# Substitutions in a minibinder against a Halorubellus DUF6176 family protein

The target is a DUF6176 family protein from Halorubellus.

Target sequence: MTEVQLARCEVRSGKEDRIRDWYETLANDRFSETAASLVSEGTLTESAFLQQNEGGASYLYVLMEWTDSDDAPPSADETLAIVEEHHDVLAETLVGEDWEELEPLGHMVNPER

Starting binder sequence: SEELKKIRKEAEEAVRKSNVSEDKKKRMLKLLEIFKDPDVLGKFEQHLFMRVVKLIMSIIRSH

Folding the sequences together gives this model.
């Protein structure tokens, strides 16, 4: 069964560019490491969005789709570093890593994808 | 929940008993410590926790 969840966390003032640069790295220069992590986790998609407000707090929104599959992941020795770096960036940039979950109302997937 | 507490405890024990380097053991235990008490995790954070556990176990099993 596919699970879907959206959550947000407040971004520390002045850390918005750090988050932008990090997700660009995950999605481009280091995508092979990112993809290996997603496979080992059973994560189908991870999408990140930055809401930057001109007079208020910024927020990072992360939408994830995953399965409860028990499929054995490939060897993941090289992915330890990128997962450590990811959590270090989140600790540096997010206020308390206090994720606020939004209520999922529906997950409509095109059957031909 | 009681299942997630058990999973955390078992993962920590597996790390300590594994044959990976002492450097990797320290790094793996540090990753597990990022997460709050499993009883208070929402579904999103439960997945974040479980993906770290799966990664750690995959590495241990390949050594």

All structures and effects on binding described here are computed predictions, not measurements.

(1) The first mutant has histidine in place of Arg27, in the binder's second helix. In the starting design, the initial reference, this arginine lies against the target's Glu84 and forms a salt bridge with it. The predicted effect on binding is a loss. Histidine keeps the contact but offers only a hydrogen bond. The binder's Lys30 picks up salt bridges to the target's Glu84 and Asp88, while its Lys36 lets go of Asp98. A short, largely uncharged ring is probably a poorer partner for glutamate than arginine is.

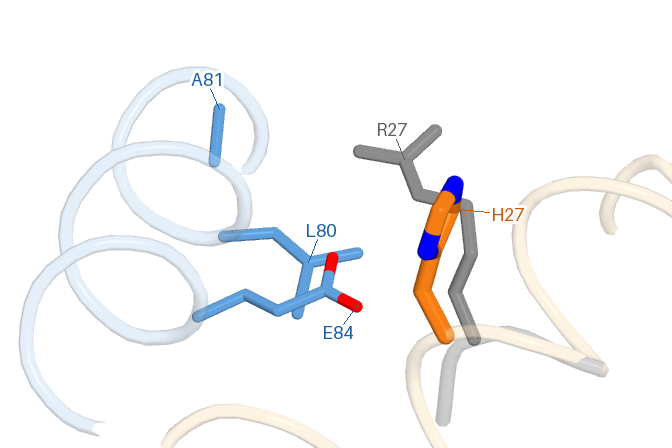
Histidine (orange) in place of Arg27 (gray), with the target's Leu80, Ala81 and Glu84 in blue. These views use one predicted model apiece and draw its polar contacts as dashes; only those that persist from model to model count as bonds in the text.

(2) Tyrosine is put in place of Lys43, in the third helix. The lysine pairs with the target's Glu3, rests on Trp66 and hydrogen-bonds through its backbone to Glu101. With this modification, predicted affinity falls sharply. Tyrosine keeps the latter contacts and reaches the target's Gln5, but the salt bridge to Glu3 becomes a hydrogen bond, and the binder's His47 loses its bond to the target's Thr43. The lost charge, the added bulk or both may be responsible.

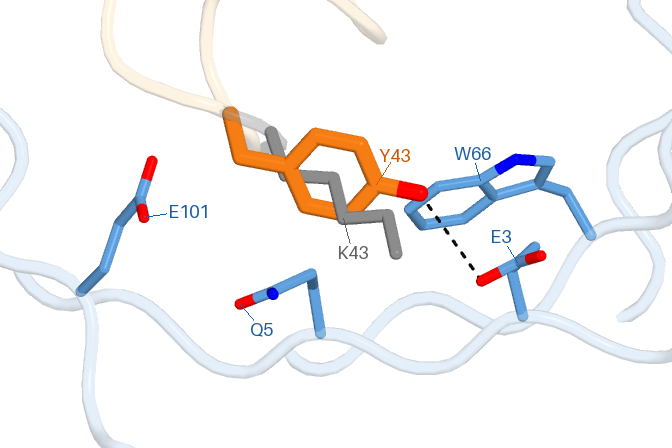
Tyrosine in place of Lys43, with the target's Glu3, Gln5, Trp66 and Glu101.

(3) This mutant has tyrosine in place of Lys24, asparagine in place of Arg27 and glutamine in place of Ile34. Along the second helix, the original residues form salt bridges to the target's Asp77 and Glu84 and lean on its His87, respectively. With these substitutions, modelled affinity drops far below that of the reference. Each new side chain hydrogen-bonds to the old partner, but the salt bridges are gone. Removing positive charge opposite an acidic surface is a plausible cause, though no substitution can be singled out.

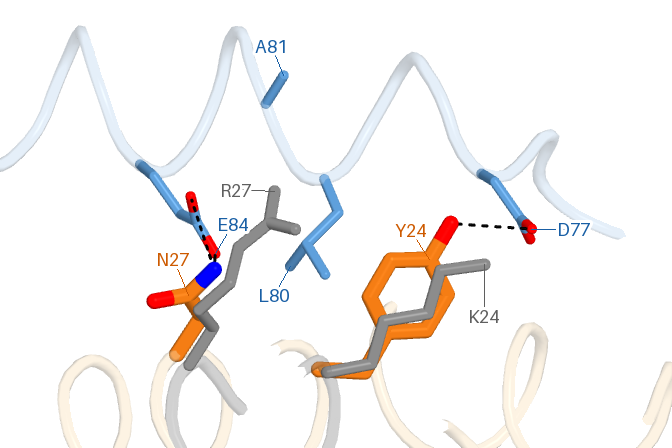
Asparagine in place of Arg27 and tyrosine in place of Lys24, with the target's Asp77, Leu80, Ala81 and Glu84.

(4) Valine is put in place of Leu55, a third-helix residue that sits against the target's Ala76, Thr79, Leu80 and Val83. In a word, the prediction is better. Valine touches only Thr79 and Val83 of these, but new contacts appear elsewhere: the binder's Leu48 meets the target's Trp99, its Val52 meets His87, and its Lys24 settles against Asp77. The smaller side chain may let the helix seat more closely. This mutant becomes the reference.

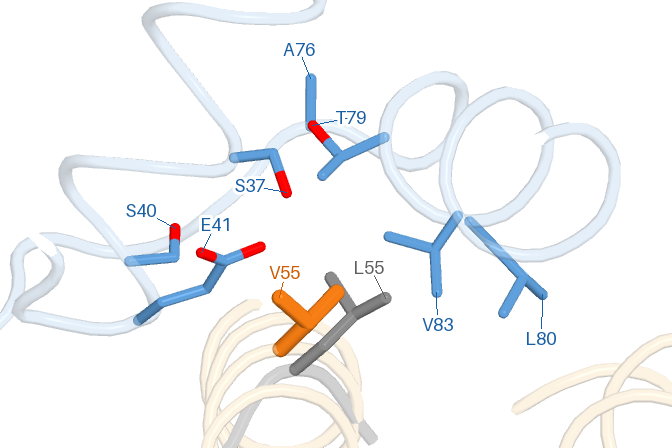
Valine in place of Leu55, with target residues including Ala76, Thr79, Leu80 and Val83.

(5) The third helix receives glutamine in place of His47, methionine in place of Leu48 and valine in place of Ile59. On the target, the histidine bonds to Thr43 and covers Met64 and Trp66, the leucine touches Met64 and Trp99, and the isoleucine touches Leu80. The computed verdict on binding is a gain. Gln47 stays against the target's Met64 and Trp66 and now hydrogen-bonds to Trp66, Met48 keeps Trp99, and Val59 only grazes the surface. The binder's Arg51 also reaches the target's Met64, and its Val55 reaches Glu41. Flexible side chains may fit the target's strands better, but the credit belongs to the set. All three are carried forward in the new reference.

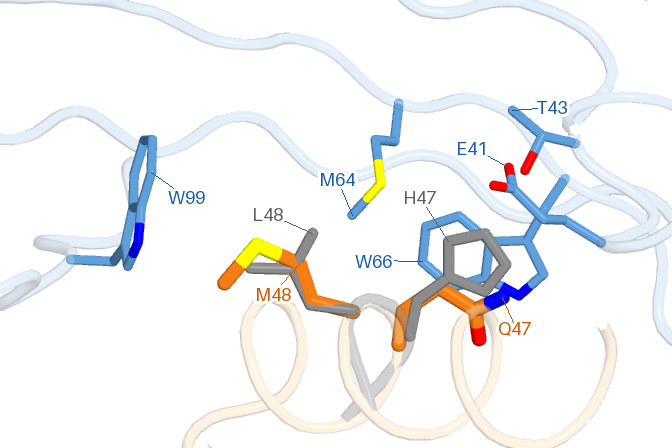
Glutamine in place of His47 and methionine in place of Leu48, with target residues including Thr43, Met64, Trp66 and Trp99.

(6) Isoleucine is put in place of Lys24, which lies against the target's Asp77 and forms a salt bridge with it. Through this change, predicted affinity holds about steady. Isoleucine just brushes the target's Asp77 and Leu80, and the binder's His63 gains a hydrogen bond to Asp77. The salt bridge seems dispensable, perhaps because the histidine compensates. The reference keeps lysine.

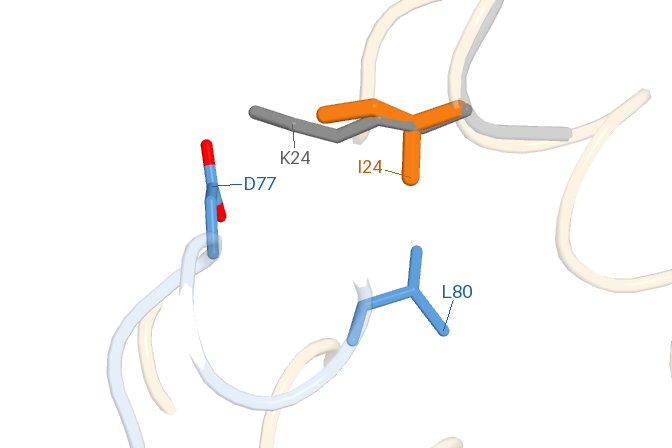
Isoleucine in place of Lys24, with the target's Asp77 and Leu80.

(7) This mutant has lysine in place of Leu31, valine in place of Phe44 and asparagine in place of Ser62. The leucine rests on the target's Val83, Glu84 and His87, and the serine bonds to the backbone of its Ser75. The phenylalanine nestles among the target's Gln5, Ala7, Val62, Met64, Trp99 and Glu101, with a backbone hydrogen bond to the last. With these substitutions, expected affinity falls steeply. The complex cannot be modelled reliably, so no new contacts can be described. Burying a charge at position 31 and shrinking the side chain at 44 could each be costly.

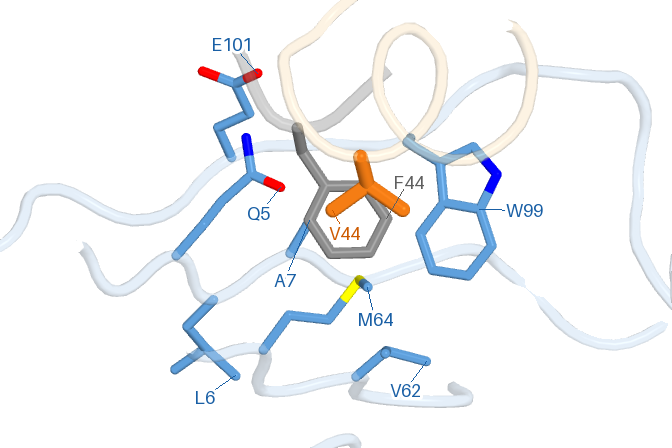
Valine in place of Phe44, with target residues including Ala7, Val62, Met64 and Trp99.

(8) The binder takes arginine in place of Lys36, methionine in place of Phe44 and glutamate in place of Arg51. The loop lysine pairs with the target's Asp98, and the phenylalanine fills the pocket just described. Arg51 touches the target's Met64 and forms salt bridges with its Glu41 and Glu46. Summed up, the prediction is much worse. Arg36 finds no lasting partner, and Met44 loses the target's Val62 and Trp99. Glu51 hydrogen-bonds to the target's Thr43 but brings negative charge close to its Glu41. That repulsion is a likely contributor, though it is not tested alone.

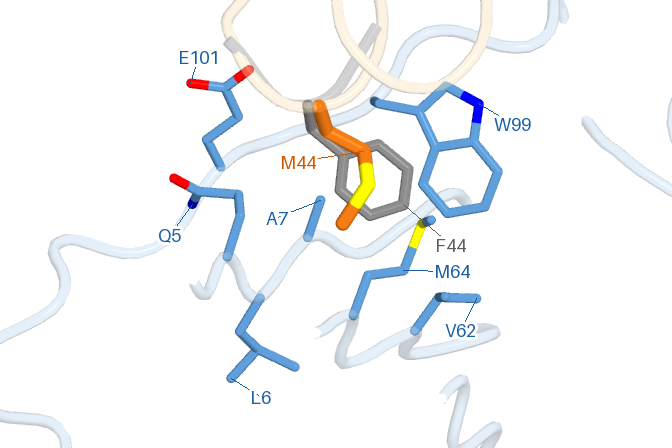
Methionine in place of Phe44, with target residues including Leu6, Val62, Met64 and Trp99.

(9) Arginine is put in place of Lys30, a second-helix residue with no persistent target contact in the reference. The binding prediction is essentially no change. Arginine forms a salt bridge with the target's Asp88, but an exposed ion pair may barely repay the cost of shedding water and fixing a flexible side chain. The substitution is not kept.

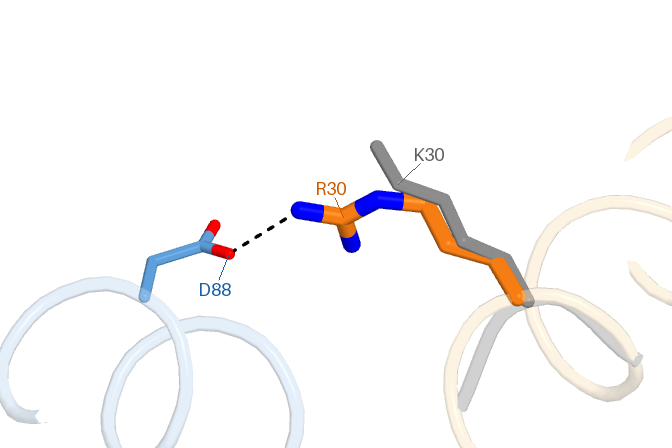
Arginine in place of Lys30, with the target's Asp88.

(10) This mutant has methionine in place of Phe44, histidine in place of Glu45 and asparagine in place of Gln47. Next to the phenylalanine's pocket, the glutamate leans on the target's Trp99, and the glutamine contacts its Met64 and Trp66. Through these changes, computed affinity falls. Met44 keeps most of the pocket but loses the target's Glu101. His45 stays on Trp99 and bonds to the backbone of the target's Glu97, while Asn47 leaves Met64 and Trp66 for a bond to Gln5. Thinner coverage of the target's strands may outweigh the new polar contacts.

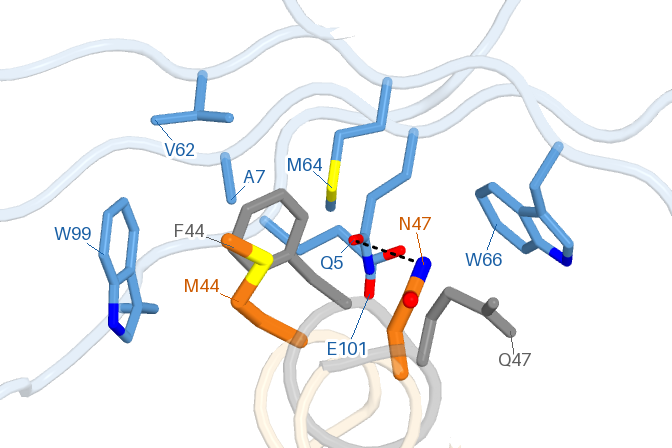
Methionine in place of Phe44 and asparagine in place of Gln47, with target residues including Gln5, Met64, Trp66 and Glu101.

(11) Toward the C terminus, the binder takes histidine in place of Lys54, leucine in place of Ser58 and asparagine in place of His63. The lysine touches the target's Glu41, the serine hydrogen-bonds to its Ser75 through both backbone and side chain, and the histidine skims its Asp77. With this set, predicted affinity falls a long way. His54 and Leu58 make only glancing contact, and Asn63 makes none that lasts. The binder's Ser62 also loses its bond to the target's Ser75. Leucine lacks a hydroxyl and may crowd this target loop, although the other substitutions could contribute.

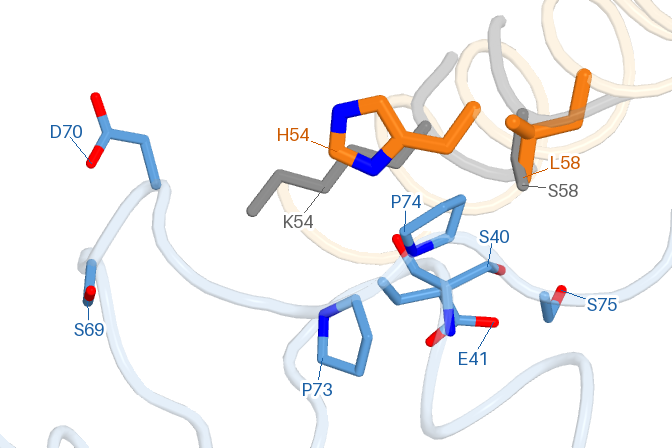
Leucine in place of Ser58 and histidine in place of Lys54, with target residues including Ser40, Glu41, Pro74 and Ser75.

(12) Lysine is put in place of Val40, a loop residue with no stable target contact. In a word, the prediction is neutral. Lysine finds no partner either, which suggests that added positive charge does little at this distance from the target. The reference is unchanged.

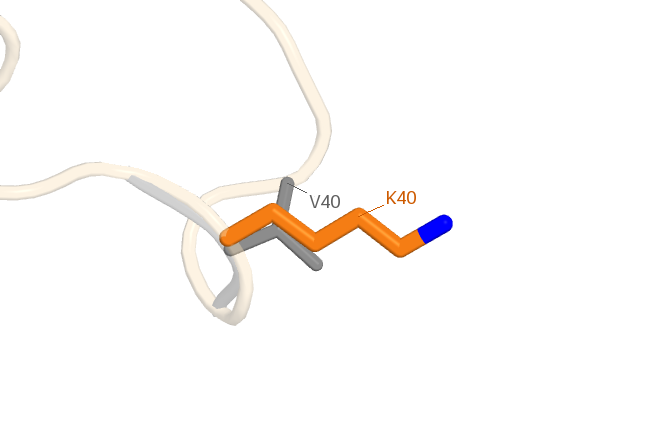
Lysine in place of Val40, with no target residue close enough to be drawn.

(13) This mutant has lysine in place of Glu45, which leans on the target's Trp99. The modelled effect on binding is no appreciable change. Lysine gives up that contact and hydrogen-bonds to the backbone of the target's Glu97. Tolerance of a charge reversal suggests a peripheral position. The reference keeps glutamate.

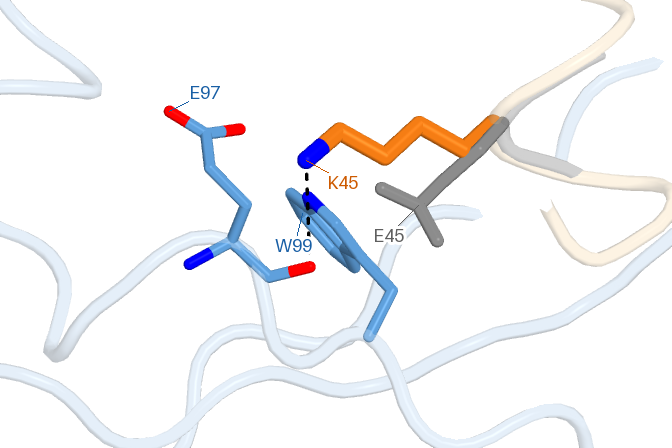
Lysine in place of Glu45, with the target's Glu97 and Trp99.

(14) The binder takes methionine in place of Phe44, alanine in place of Ser58 and phenylalanine in place of Arg61. Phe44 occupies the pocket on the target's strands, while the serine bonds to the target's Ser75 and the arginine to the backbone of its Ala72. Through these substitutions, expected affinity falls markedly. Met44 reaches the target's Leu6 but loses Trp99, and neither Ala58 nor Phe61 keeps the hydrogen bonds to the loop. Two separate regions appear weakened, and their shares cannot be separated.

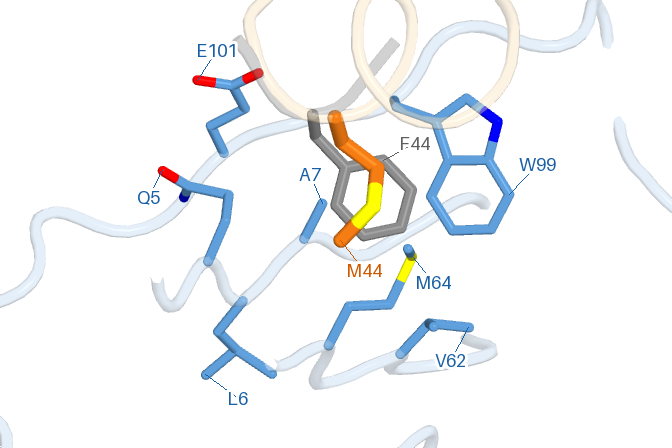
Methionine in place of Phe44, with target residues including Leu6, Ala7, Met64 and Trp99.

(15) This mutant has valine in place of Leu31, arginine in place of Lys43 and alanine in place of Val52. The leucine spans the target's Val83, Glu84 and His87, and the valine also touches His87. The lysine engages the target's Glu3, Trp66 and Glu101. With these changes, predicted affinity falls heavily. Val31 retains only Glu84, and Ala52 scarcely reaches Val83. Arg43 abandons Glu3 and Trp66 for a salt bridge to Glu101, from which the binder's Phe44 detaches. Lost nonpolar contact and the redirected charge may both matter.

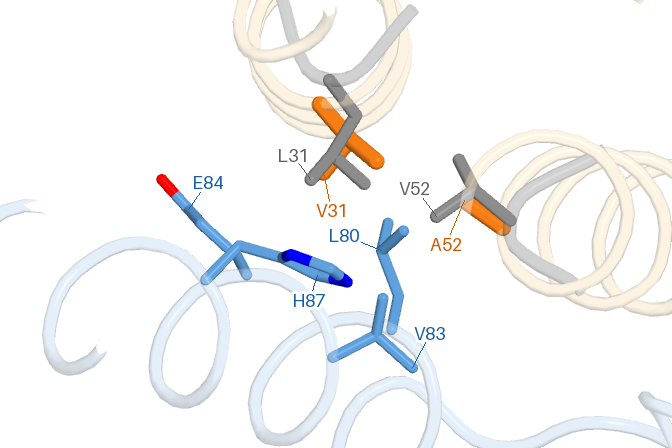
Valine in place of Leu31 and alanine in place of Val52, with the target's Leu80, Val83, Glu84 and His87.

(16) The binder takes phenylalanine in place of Arg27, aspartate in place of Glu45 and leucine in place of Val59. The arginine pairs with the target's Glu84, the glutamate touches its Trp99, and the valine lies loosely beside its residues Ser75 to Asp77 and Leu80. In short, the prediction is far worse. No trustworthy arrangement of the complex emerges, so contacts cannot explain the result. Loss of the arginine's charge would be consistent with the first mutant, but remains a conjecture.

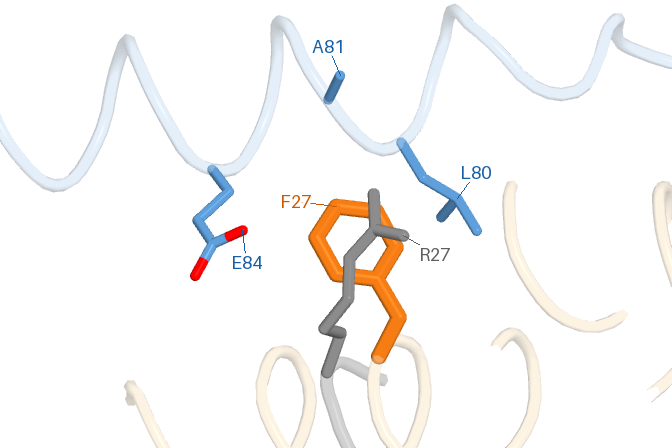
Phenylalanine in place of Arg27, with the target's Leu80, Ala81 and Glu84.

The best design overall is mutant 5, which differs from the start by Gln47, Met48, Val55 and Val59. It is predicted to bind better than the starting design, and its interface is modelled with confidence.

Final binder sequence: SEELKKIRKEAEEAVRKSNVSEDKKKRMLKLLEIFKDPDVLGKFEQQMFMRVVKVIMSVIRSH

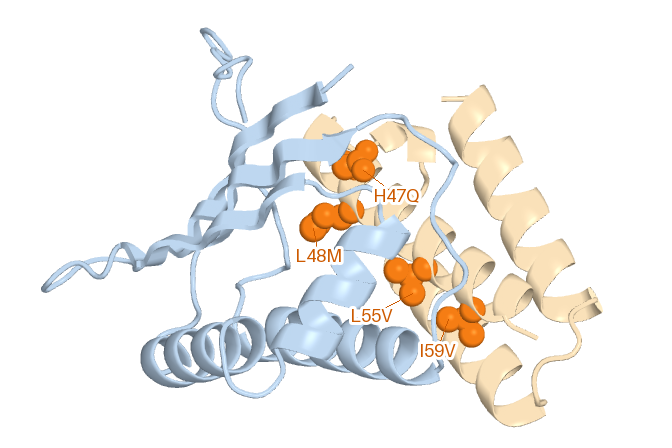
The final complex, with the target in pale blue, the binder in pale orange and the side chains that differ from the start as orange spheres.

The predictions favor a binder that covers this target's nonpolar patches and answers particular acidic residues with positive charge. The clearest preferences, each tested alone, are for arginine at binder position 27 opposite the target's Glu84, lysine at 43 opposite its Glu3, and valine over leucine at 55 against its Thr79 and Val83.

Combined substitutions give less direct support to phenylalanine at 44 in the pocket lined by the target's Val62, Met64 and Trp99, and to glutamine at 47, methionine at 48 and valine at 59 as a set. They also point to arginine at 51 by the target's Glu41 and Glu46, leucine at 31 and valine at 52 by its His87, and hydrogen-bonding side chains at 58, 61 and 62 along its loop from Ala72 to Ser75. Binder positions 24, 30, 40 and 45 each tolerate the single substitution tried.

The predictions argue against trading the salt bridges at 27 and 43 for neutral hydrogen bonds and, more tentatively, against an acid at 51, smaller side chains at 31, 44 and 52, and nonpolar residues facing that target loop.